Interviewer: The target is a response regulator from an unclassified Brevundimonas.

Target sequence: MASIVIVDDDPTVRLIATEMLRDCDHAIVEACDGDEALKLVRSMHIDLVVLDMLMPNKDGLETIIEIRNLRPSIRILAISSGGRTGADLLLRTAMAFGADATLAKPLRVDTFAGSVDRLLSIPARRMGAASTG

Starting binder sequence: MSIKYKKLSREEVEELIKELQVVVKEKLSPKEIKAFKKFVKILLANRDYSPEIIDELEEILEELEQ

A model of the two together, with the target as the first chain:
């Protein structure tokens, strides 16, 4: 059982992603931009954020940076439309700034659900200066 | 913008600059332009790079603003 936020300005993408996880035992919450996502991160326990890189208000890169400052242990799966050189670069910038994995849209159930399960099975991310070990 | 982020190495920035130079020659959507402008501005906030890297980032930003 994990708490997952799906962040995308496209309600169809949010619906599809939620349906792909329907048979998983997770609590799914939706956000339509980075500002909504950050309000959820501040107000409740979140294990994983699925995060669109291209959003009209607070975009994905800003959101990654702020999540890493606020709750560095949250896992981040960055997504963006594939098939363009710019989209591939956005996903690589997501990794450089702290995303744990990336996927290109359109999402596929097997790869998306698998990536979610894999990320939730990995130990929580630490701030660079802090160590539990 | 939040003040805390991972600091990229000089080598990482140089590779990103090469990719950005290719990307800015493509027809970018308004969302992509906004995202890449913000990315370049985040890199420029770190003034520890060489003058050549700063100049290249500024040139990319000017191209994105056109």
């Amino acid at each position: 059982m994990a708490s997952i936020v799906i962040v995308d300005d496209d309600p169809t993408v949010r619906l599809i992603a939620t349906e792909m996880l329907r048979d998983c035992d997770h609590a799914i919450v939706e956000a339509c931009d980075g500002d909504e996502a950050l309000k959820l991160v501040r107000s409740m326990h979140i294990d994983l954020v699925v995060l669109d890189m291209l959003m009209p208000n607070k975009d994905g890169l800003e959101t990654i940076i702020e999540i890493r400052n606020l709750r560095p242990s949250i896992r981040i799966l960055a997504i963006s439309s594939g098939g363009r050189t710019g989209a591939d670069l956005l996903l690589r910038t997501a990794m450089a700034f702290g995303a744990d994995a990336t996927l290109a849209k359109p999402l596929r159930v097997d790869t998306f659900a698998g990536s979610v399960d894999r990320l939730l099975s990995i130990p929580a991310r630490r701030m660079g200066a802090a160590s539990t070990g | 913008m939040s003040i805390k982020y991972k600091k990229l190495s000089r080598e990482e920035v140089e590779e990103l600059i090469k990719e950005l130079q290719v990307v800015v020659k493509e027809k970018l959507s308004p969302k992509e332009i906004k995202a890449f402008k913000k990315f370049v501005k985040i890199l420029l906030a770190n003034r520890d790079y060489s003058p050549e890297i700063i100049d290249e980032l500024e040139e990319i930003l000017e191209e994105l603003e056109q």

Designer: The structures and binding changes we discuss are a model's predictions, not experimental observations.

Interviewer: Say we engineer A35→N into the binder. Gain, loss, or no real change?

Designer: A predicted loss. A35, in the binder's second helix, just grazes the target's L54, D59 and L90. Asparagine is larger and more polar and may not fit there, though the variant has no reliable pose to inspect. We keep the starting design.

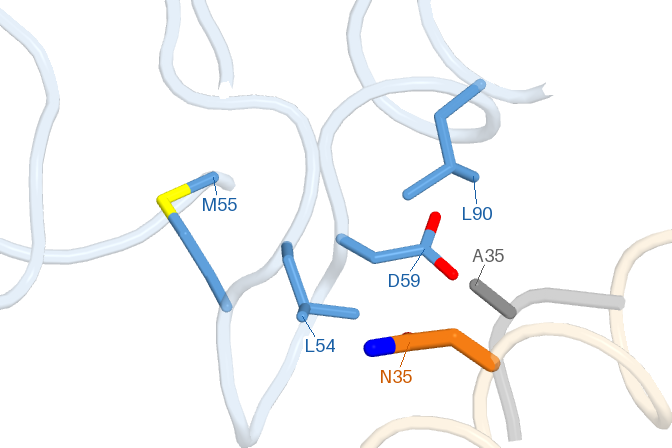
Binder mutation A35→N near target L54, M55, D59 and L90, with the old side chain gray, the new one orange and target residues blue. Only one of the repeated predictions is pictured each time, with dashes for its possible hydrogen bonds; only those that persist from model to model count as bonds in the text.

Interviewer: Tell me whether F39→K with I42→V affects binding.

Designer: It seems to: predicted binding weakens, so we drop the pair. In the second helix, F39 lies against the target's L61, T93 and F97, and I42 against L61 and F97. The variant can't be placed confidently. Burying a charge in that oily patch is probably costly, but the mutations aren't separated.

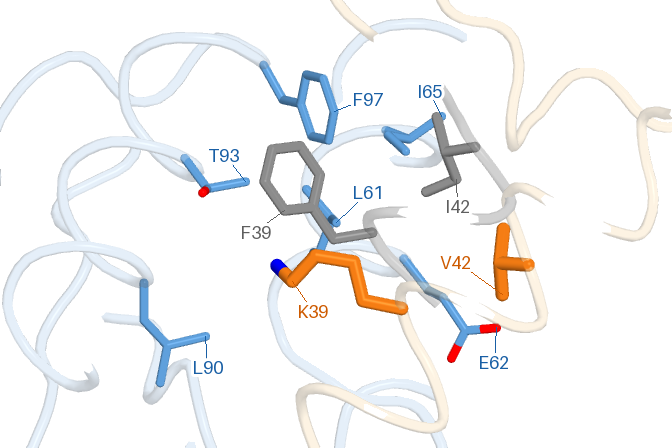
F39→K and I42→V among target L61, E62, I65, L90, T93 and F97.

Interviewer: Which better describes the variant with K4→M, V23→M and E26→N: a stronger binder or a weaker one?

Designer: A weaker one, by prediction, with an uncertain pose. In the starting design, which stays, K4's backbone hydrogen-bonds to the target's N69, the loop residue E26 hydrogen-bonds to T85, and V23 in the first helix rests on T85, G86 and L89. Disturbing any of these could matter.

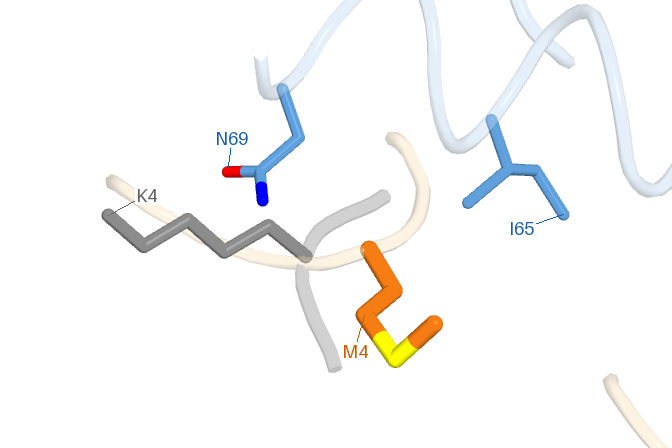
K4→M beside target I65 and N69.

Interviewer: Can I order L20→G, L28→A and I42→V together without worrying about losing binding?

Designer: No, predicted binding drops, so we leave them out. The binder's L20 touches the target's L89, I42 meets L61 and F97, and L28 sits in a loop without lasting contact. No dependable pose emerges. All three remove hydrophobic bulk, and glycine may also loosen the first helix.

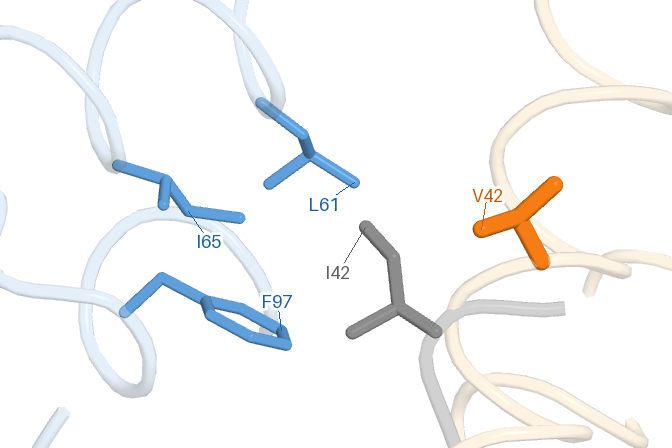
I42→V beside target L61, I65 and F97.

Interviewer: Say what V23→Q does to the interaction.

Designer: It loosens it in the prediction, so valine stays. With no trustworthy pose for glutamine, I can only infer that the target's T85, G86 and L89 suit a compact, nonpolar neighbor better than a long one.

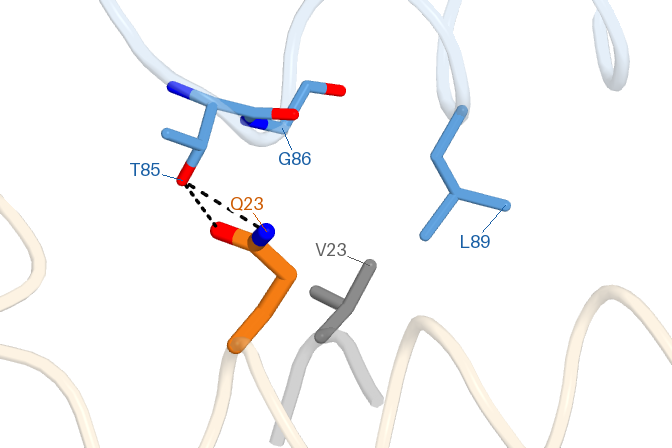
V23→Q facing target T85, G86 and L89.

Interviewer: Suppose we put in K38→T. Gain, loss, or no real change?

Designer: A predicted gain, making this the best design so far. K38, in the second helix, formed a salt bridge with the target's E62. Threonine instead hydrogen-bonds to D59 and nestles against D59, L61 and E62. The binder's K34 takes over the salt bridge and bonds to the backbone of the target's N57. That closer fit apparently outweighs losing the contacts of binder Y5 with target I65 and binder E26 with target T85.

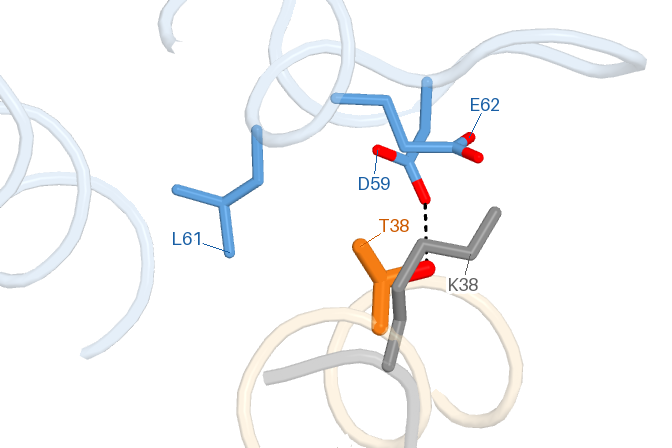
K38→T beside target D59, L61 and E62.

Interviewer: Does Y5→F with L20→E affect binding?

Designer: It seems to: predicted binding weakens sharply, and we keep neither. The binder's Y5 leaned on the target's F97, and L20 on L89. The new pose is unresolved. Phenylalanine only removes a hydroxyl, while glutamate brings charge to a hydrophobic contact, so I suspect the latter, without proof.

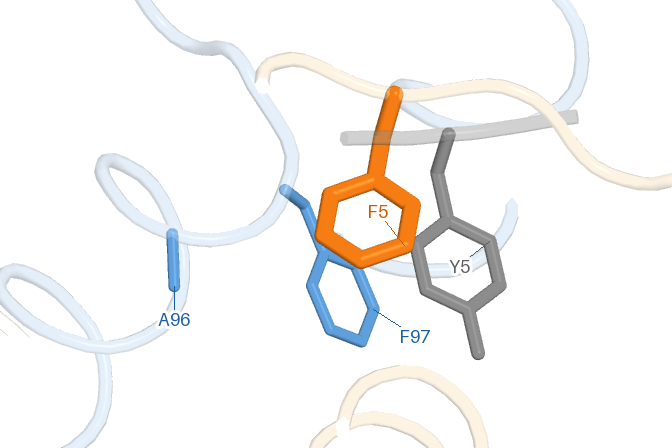
Y5→F near target A96 and F97.

Interviewer: Is the variant with L20→A and I42→V stronger or weaker than the best design so far?

Designer: Stronger, as modelled, and both carry forward. A20 only brushes the target's L89, while V42 keeps isoleucine's contacts with L61, I65 and F97. The binder's F39 loses touch with L61 and F97, so the contacts don't explain the gain. Valine at 42 is evidently tolerated, which points to its partners in the earlier losses.

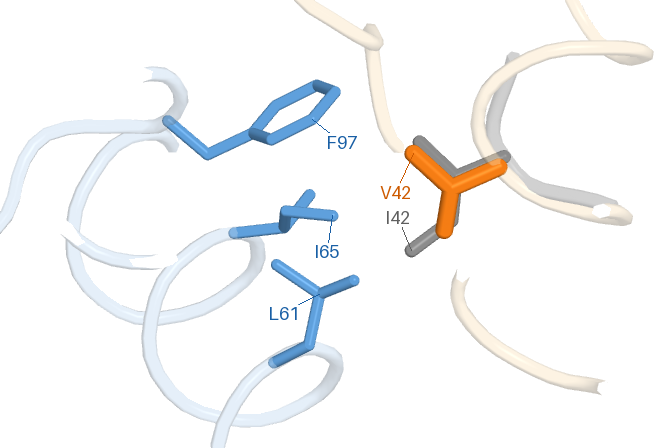
I42→V against target L61, I65 and F97.

Interviewer: Can I order E19→V with F39→Y without losing binding?

Designer: No, expect a large drop, so we pass on both. In the first helix, V19 still touches the target's L89 but lacks glutamate's salt bridge to R92. Y39 adds L89 to its contact with T93, yet the binder's V23 parts from L89 and its L43 from F97. The tyrosine may wedge the surfaces apart, though either mutation could be responsible.

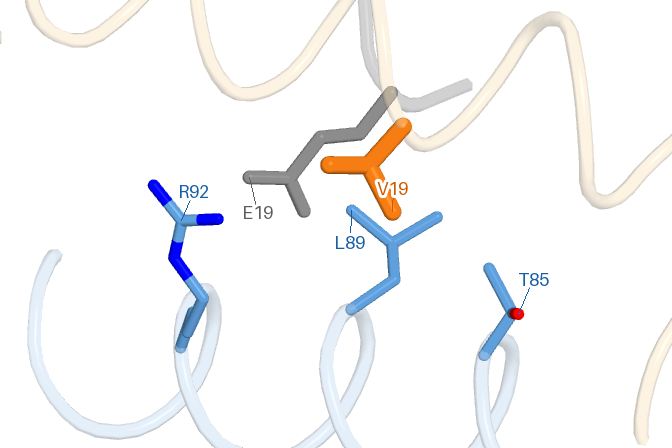
E19→V near target T85, L89 and R92.

Interviewer: What does A35→N do to the interaction in the present design?

Designer: It loosens it greatly in the model, so alanine stays. A35 sits against the target's L90. Asparagine keeps that contact, reaches L54 and D59, and hydrogen-bonds to M53's backbone. More contacts needn't mean a better fit: crowding, or stripping water from the amide, may cost more than the bond returns.

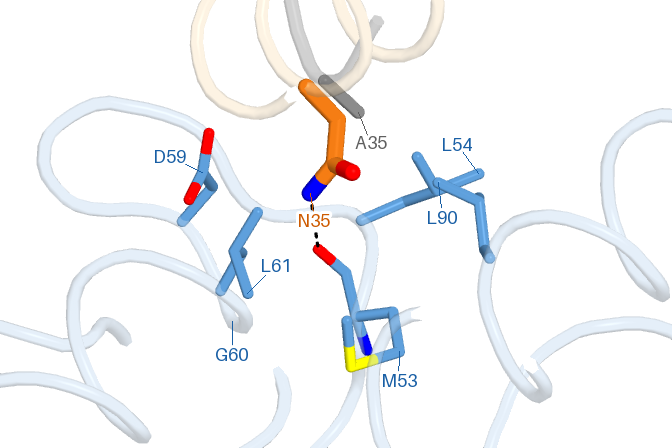
A35→N among target M53, L54, D59, G60, L61 and L90.

Interviewer: Say we combine Y5→G, L16→P, E26→R and L43→R. Gain, loss, or no real change?

Designer: A large predicted loss, with no credible pose, and none is kept. The binder's Y5 and E26 had little hold on the target, but L16 lay against L89 and R92, and L43 against F97. Proline could break the first helix, and arginine replaces a hydrophobic contact with a charge. Either might be enough.

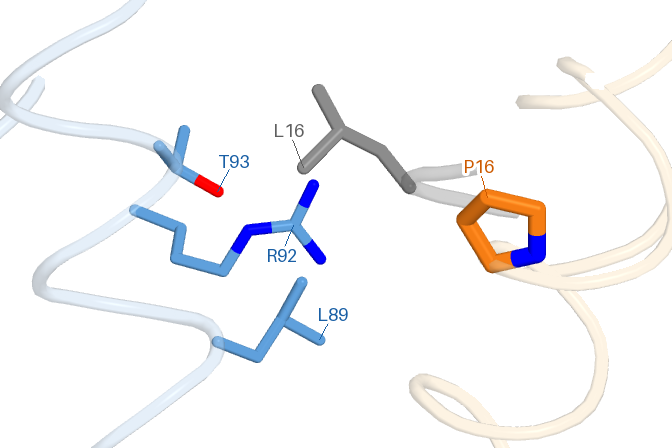
L16→P near target L89, R92 and T93, with the variant laid onto the earlier design's pose.

Interviewer: Tell me whether E19→D, F36→Y, F39→I and the binder's own E62→A together affect binding.

Designer: They seem to: predicted binding improves, and this becomes the best design so far. D19 keeps the salt bridge to the target's R92 and adds T85. Y36, in the second helix, holds L89 and L90 but gives up G86. I39 reaches L61 and L89 as well as T93, suggesting that a branched side chain fits well. Binder position 62, in the third helix, has no stable contact either way. No single mutation can take the credit.

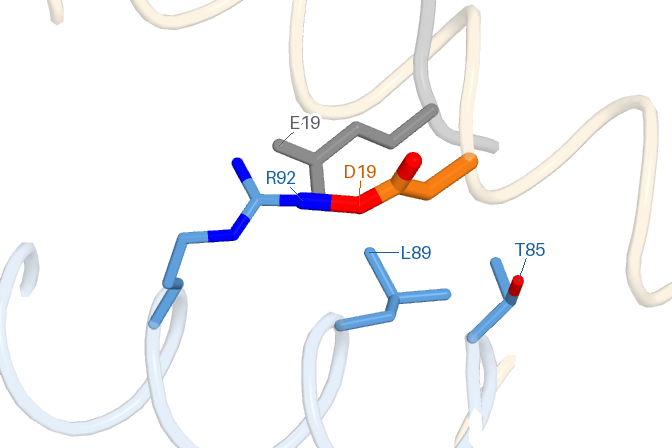
E19→D beside target T85, L89 and R92.

Interviewer: With D19→N, Y36→D and V42→F, is the binder stronger or weaker?

Designer: Much weaker, by prediction, so we drop them. The pose is doubtful, but chemically N19 removes the charge paired with the target's R92, D36 puts an acid where a ring covered L89 and L90, and F42 may crowd L61, I65 and F97. I can't apportion the damage.

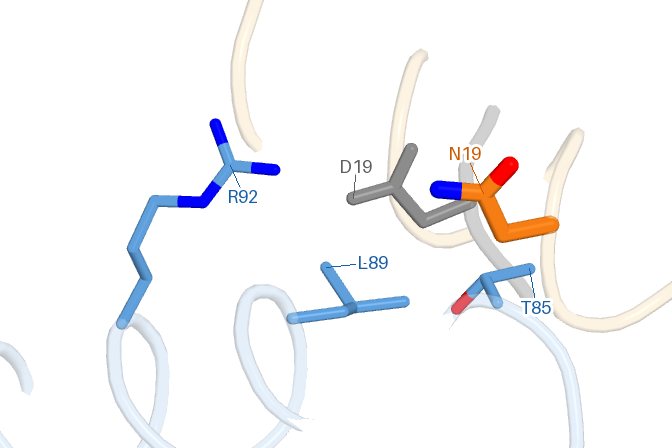
D19→N near target T85, L89 and R92.

Interviewer: Is K31→R with E32→D and I39→Y safe to order?

Designer: No, predicted binding falls steeply, and the design stays as it is. In the second helix, K31 pairs with the target's D9 and touches L54 and M55, while E32 rests on L54. Those swaps keep charge but alter reach. No pose is convincing, though both variants with tyrosine at 39 fare badly, hinting that it suits the site by L61, L89 and T93 poorly.

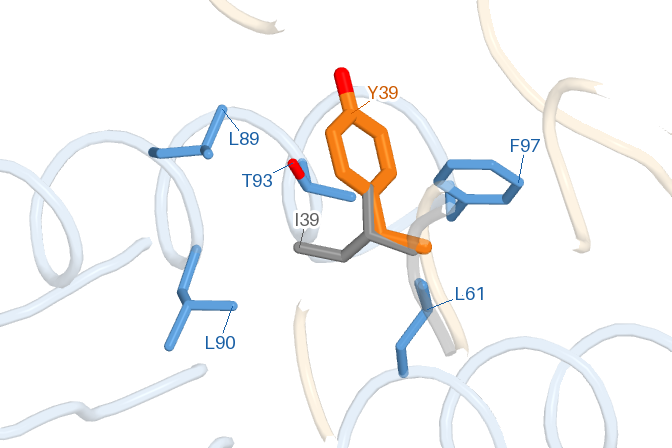
I39→Y among target L61, L89, L90, T93 and F97.

Interviewer: Say what L8→F, E15→I, E32→D and I39→V do to the interaction.

Designer: They loosen it greatly in the prediction and aren't kept. The binder's loop residue L8 met the target's A96 and F97, E15 skimmed R92, E32 touched L54, and I39 sat among L61, L89 and T93. Phenylalanine might crowd its site and valine underfill its own, but without a settled pose that is conjecture.

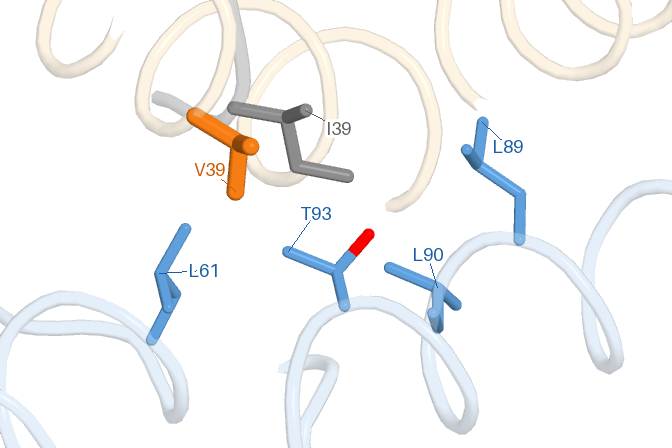
I39→V near target L61, L89, L90 and T93, with the variant laid onto the earlier design's pose.

Interviewer: Suppose we introduce L16→I, A20→Y and L43→F. Gain, loss, or no real change?

Designer: A predicted loss, so we set them aside. Position 16 trades the target's L89 for R92, Y20 presses on L89 and hydrogen-bonds to T93, and F43 keeps the F97 contact. But the binder shifts: its D19 and V22 leave T85, and its Y36 leaves L89. The added bulk may displace it.

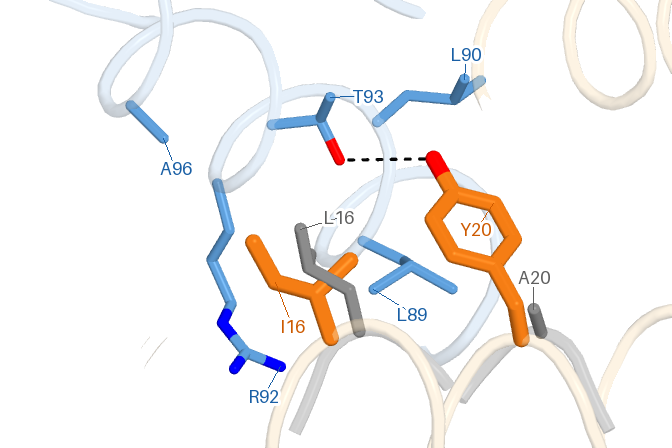
L16→I and A20→Y near target L89, L90, R92, T93 and A96.

Interviewer: Do K4→I, K6→P and D19→G together affect binding?

Designer: They seem to: predicted binding improves, and all three join the best design so far. In the binder's opening loop, I4 makes a backbone hydrogen bond to the target's N69, which K4 was by then only grazing. P6 keeps the F97 contact but loses a hydrogen bond to A96's backbone. G19 gives up the R92 salt bridge, so that pairing is dispensable here, and the binder's V23 regains L89 while its L16 loses it. Proline may steady the loop, but its effect isn't isolated.

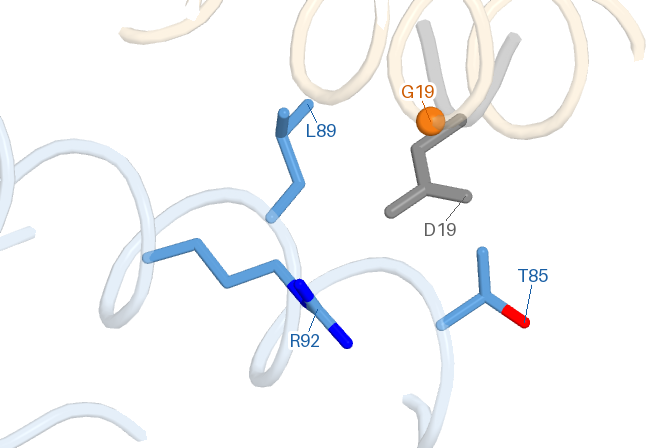
D19→G near target T85, L89 and R92.

Interviewer: Does V23→L with Y36→F make a stronger binder or a weaker one?

Designer: A weaker one, the model suggests, so neither stays. L23 adds the target's G86 to T85 and L89, and F36 keeps tyrosine's contacts with L89 and L90. However, the binder's L16 loses R92 and its V22 loses T85. Leucine may nudge the first helix away, consistent with the other longer residues tried at 23, though the missing hydroxyl could also matter.

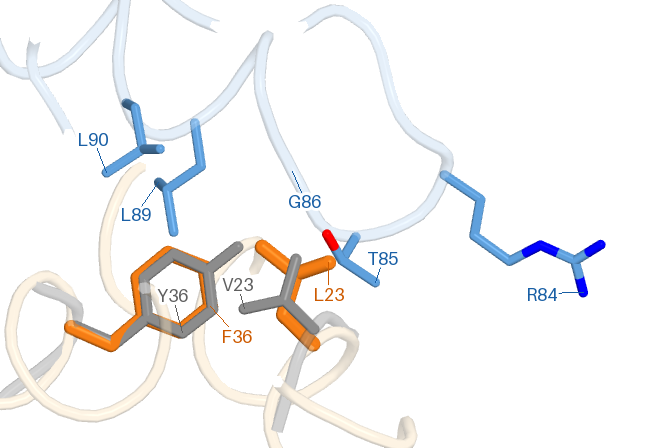
V23→L and Y36→F beside target R84, T85, G86, L89 and L90.

Interviewer: Can I order L28→I with A35→N without worrying about binding?

Designer: No, predicted binding drops heavily, and we keep neither. I28 gains a contact with the target's R84, while N35 touches L54 and hydrogen-bonds to D59, both of which alanine only skimmed. Meanwhile the binder's I3, I4 and Y5 lose their hold on the target's E66, N69 and I65. Since asparagine at 35 also loses alone, it is the likelier cause.

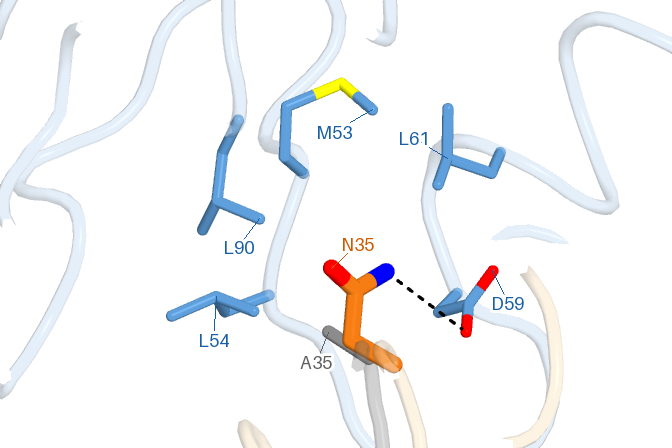
A35→N among target M53, L54, D59, L61 and L90.

Interviewer: Which design is best overall?

Designer: The one carrying K4→I, K6→P, E19→G, L20→A, F36→Y, K38→T, F39→I, I42→V and E62→A relative to the start. It is predicted to bind far better than the starting design, with a confidently modelled interface.

Its sequence: MSIIYPKLSREEVEELIKGAQVVVKEKLSPKEIKAYKTIVKVLLANRDYSPEIIDELEEILAELEQ

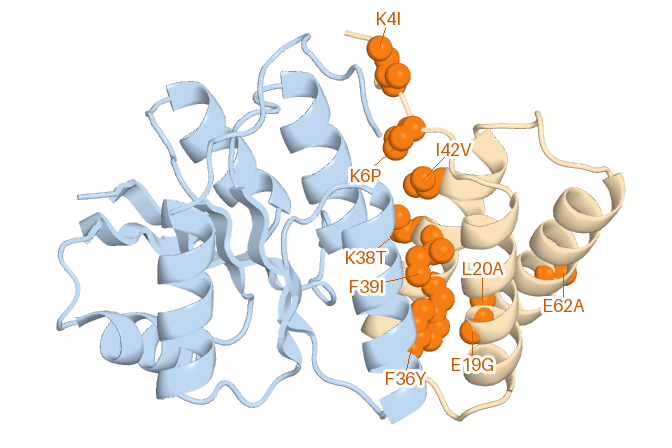
The whole final complex, with the target pale blue, the binder pale orange and side chains that differ from the start as orange spheres.

Interviewer: What does this target want from a binder?

Designer: The predictions favor closely fitted hydrophobic side chains over the target's L61, I65, L89, L90, T93 and F97. The binder's second helix supplies Y36, I39, V42 and L43, and its first adds L16, V22 and V23 along T85, L89, R92 and T93. The opening loop covers A96 and F97 with P6 and L8, and bonds to N69 through the backbone at position 4.

At the polar edge, they favor a short hydrogen-bonding threonine at binder position 38 for the target's D59, a lysine at 31 for D9, and another at 34 for D59 and E62. The target's R92 pairs with the binder's E15, and position 19 needn't be acidic.

They also favor alanine at binder positions 20 and 35 and a compact valine at 23. The clearest things to avoid are asparagine at 35 and glutamine at 23, each tested alone. Charges in the hydrophobic patch, tyrosine at 20 or 39, and proline inside the first helix also look unfavorable, though that evidence comes from combined mutations.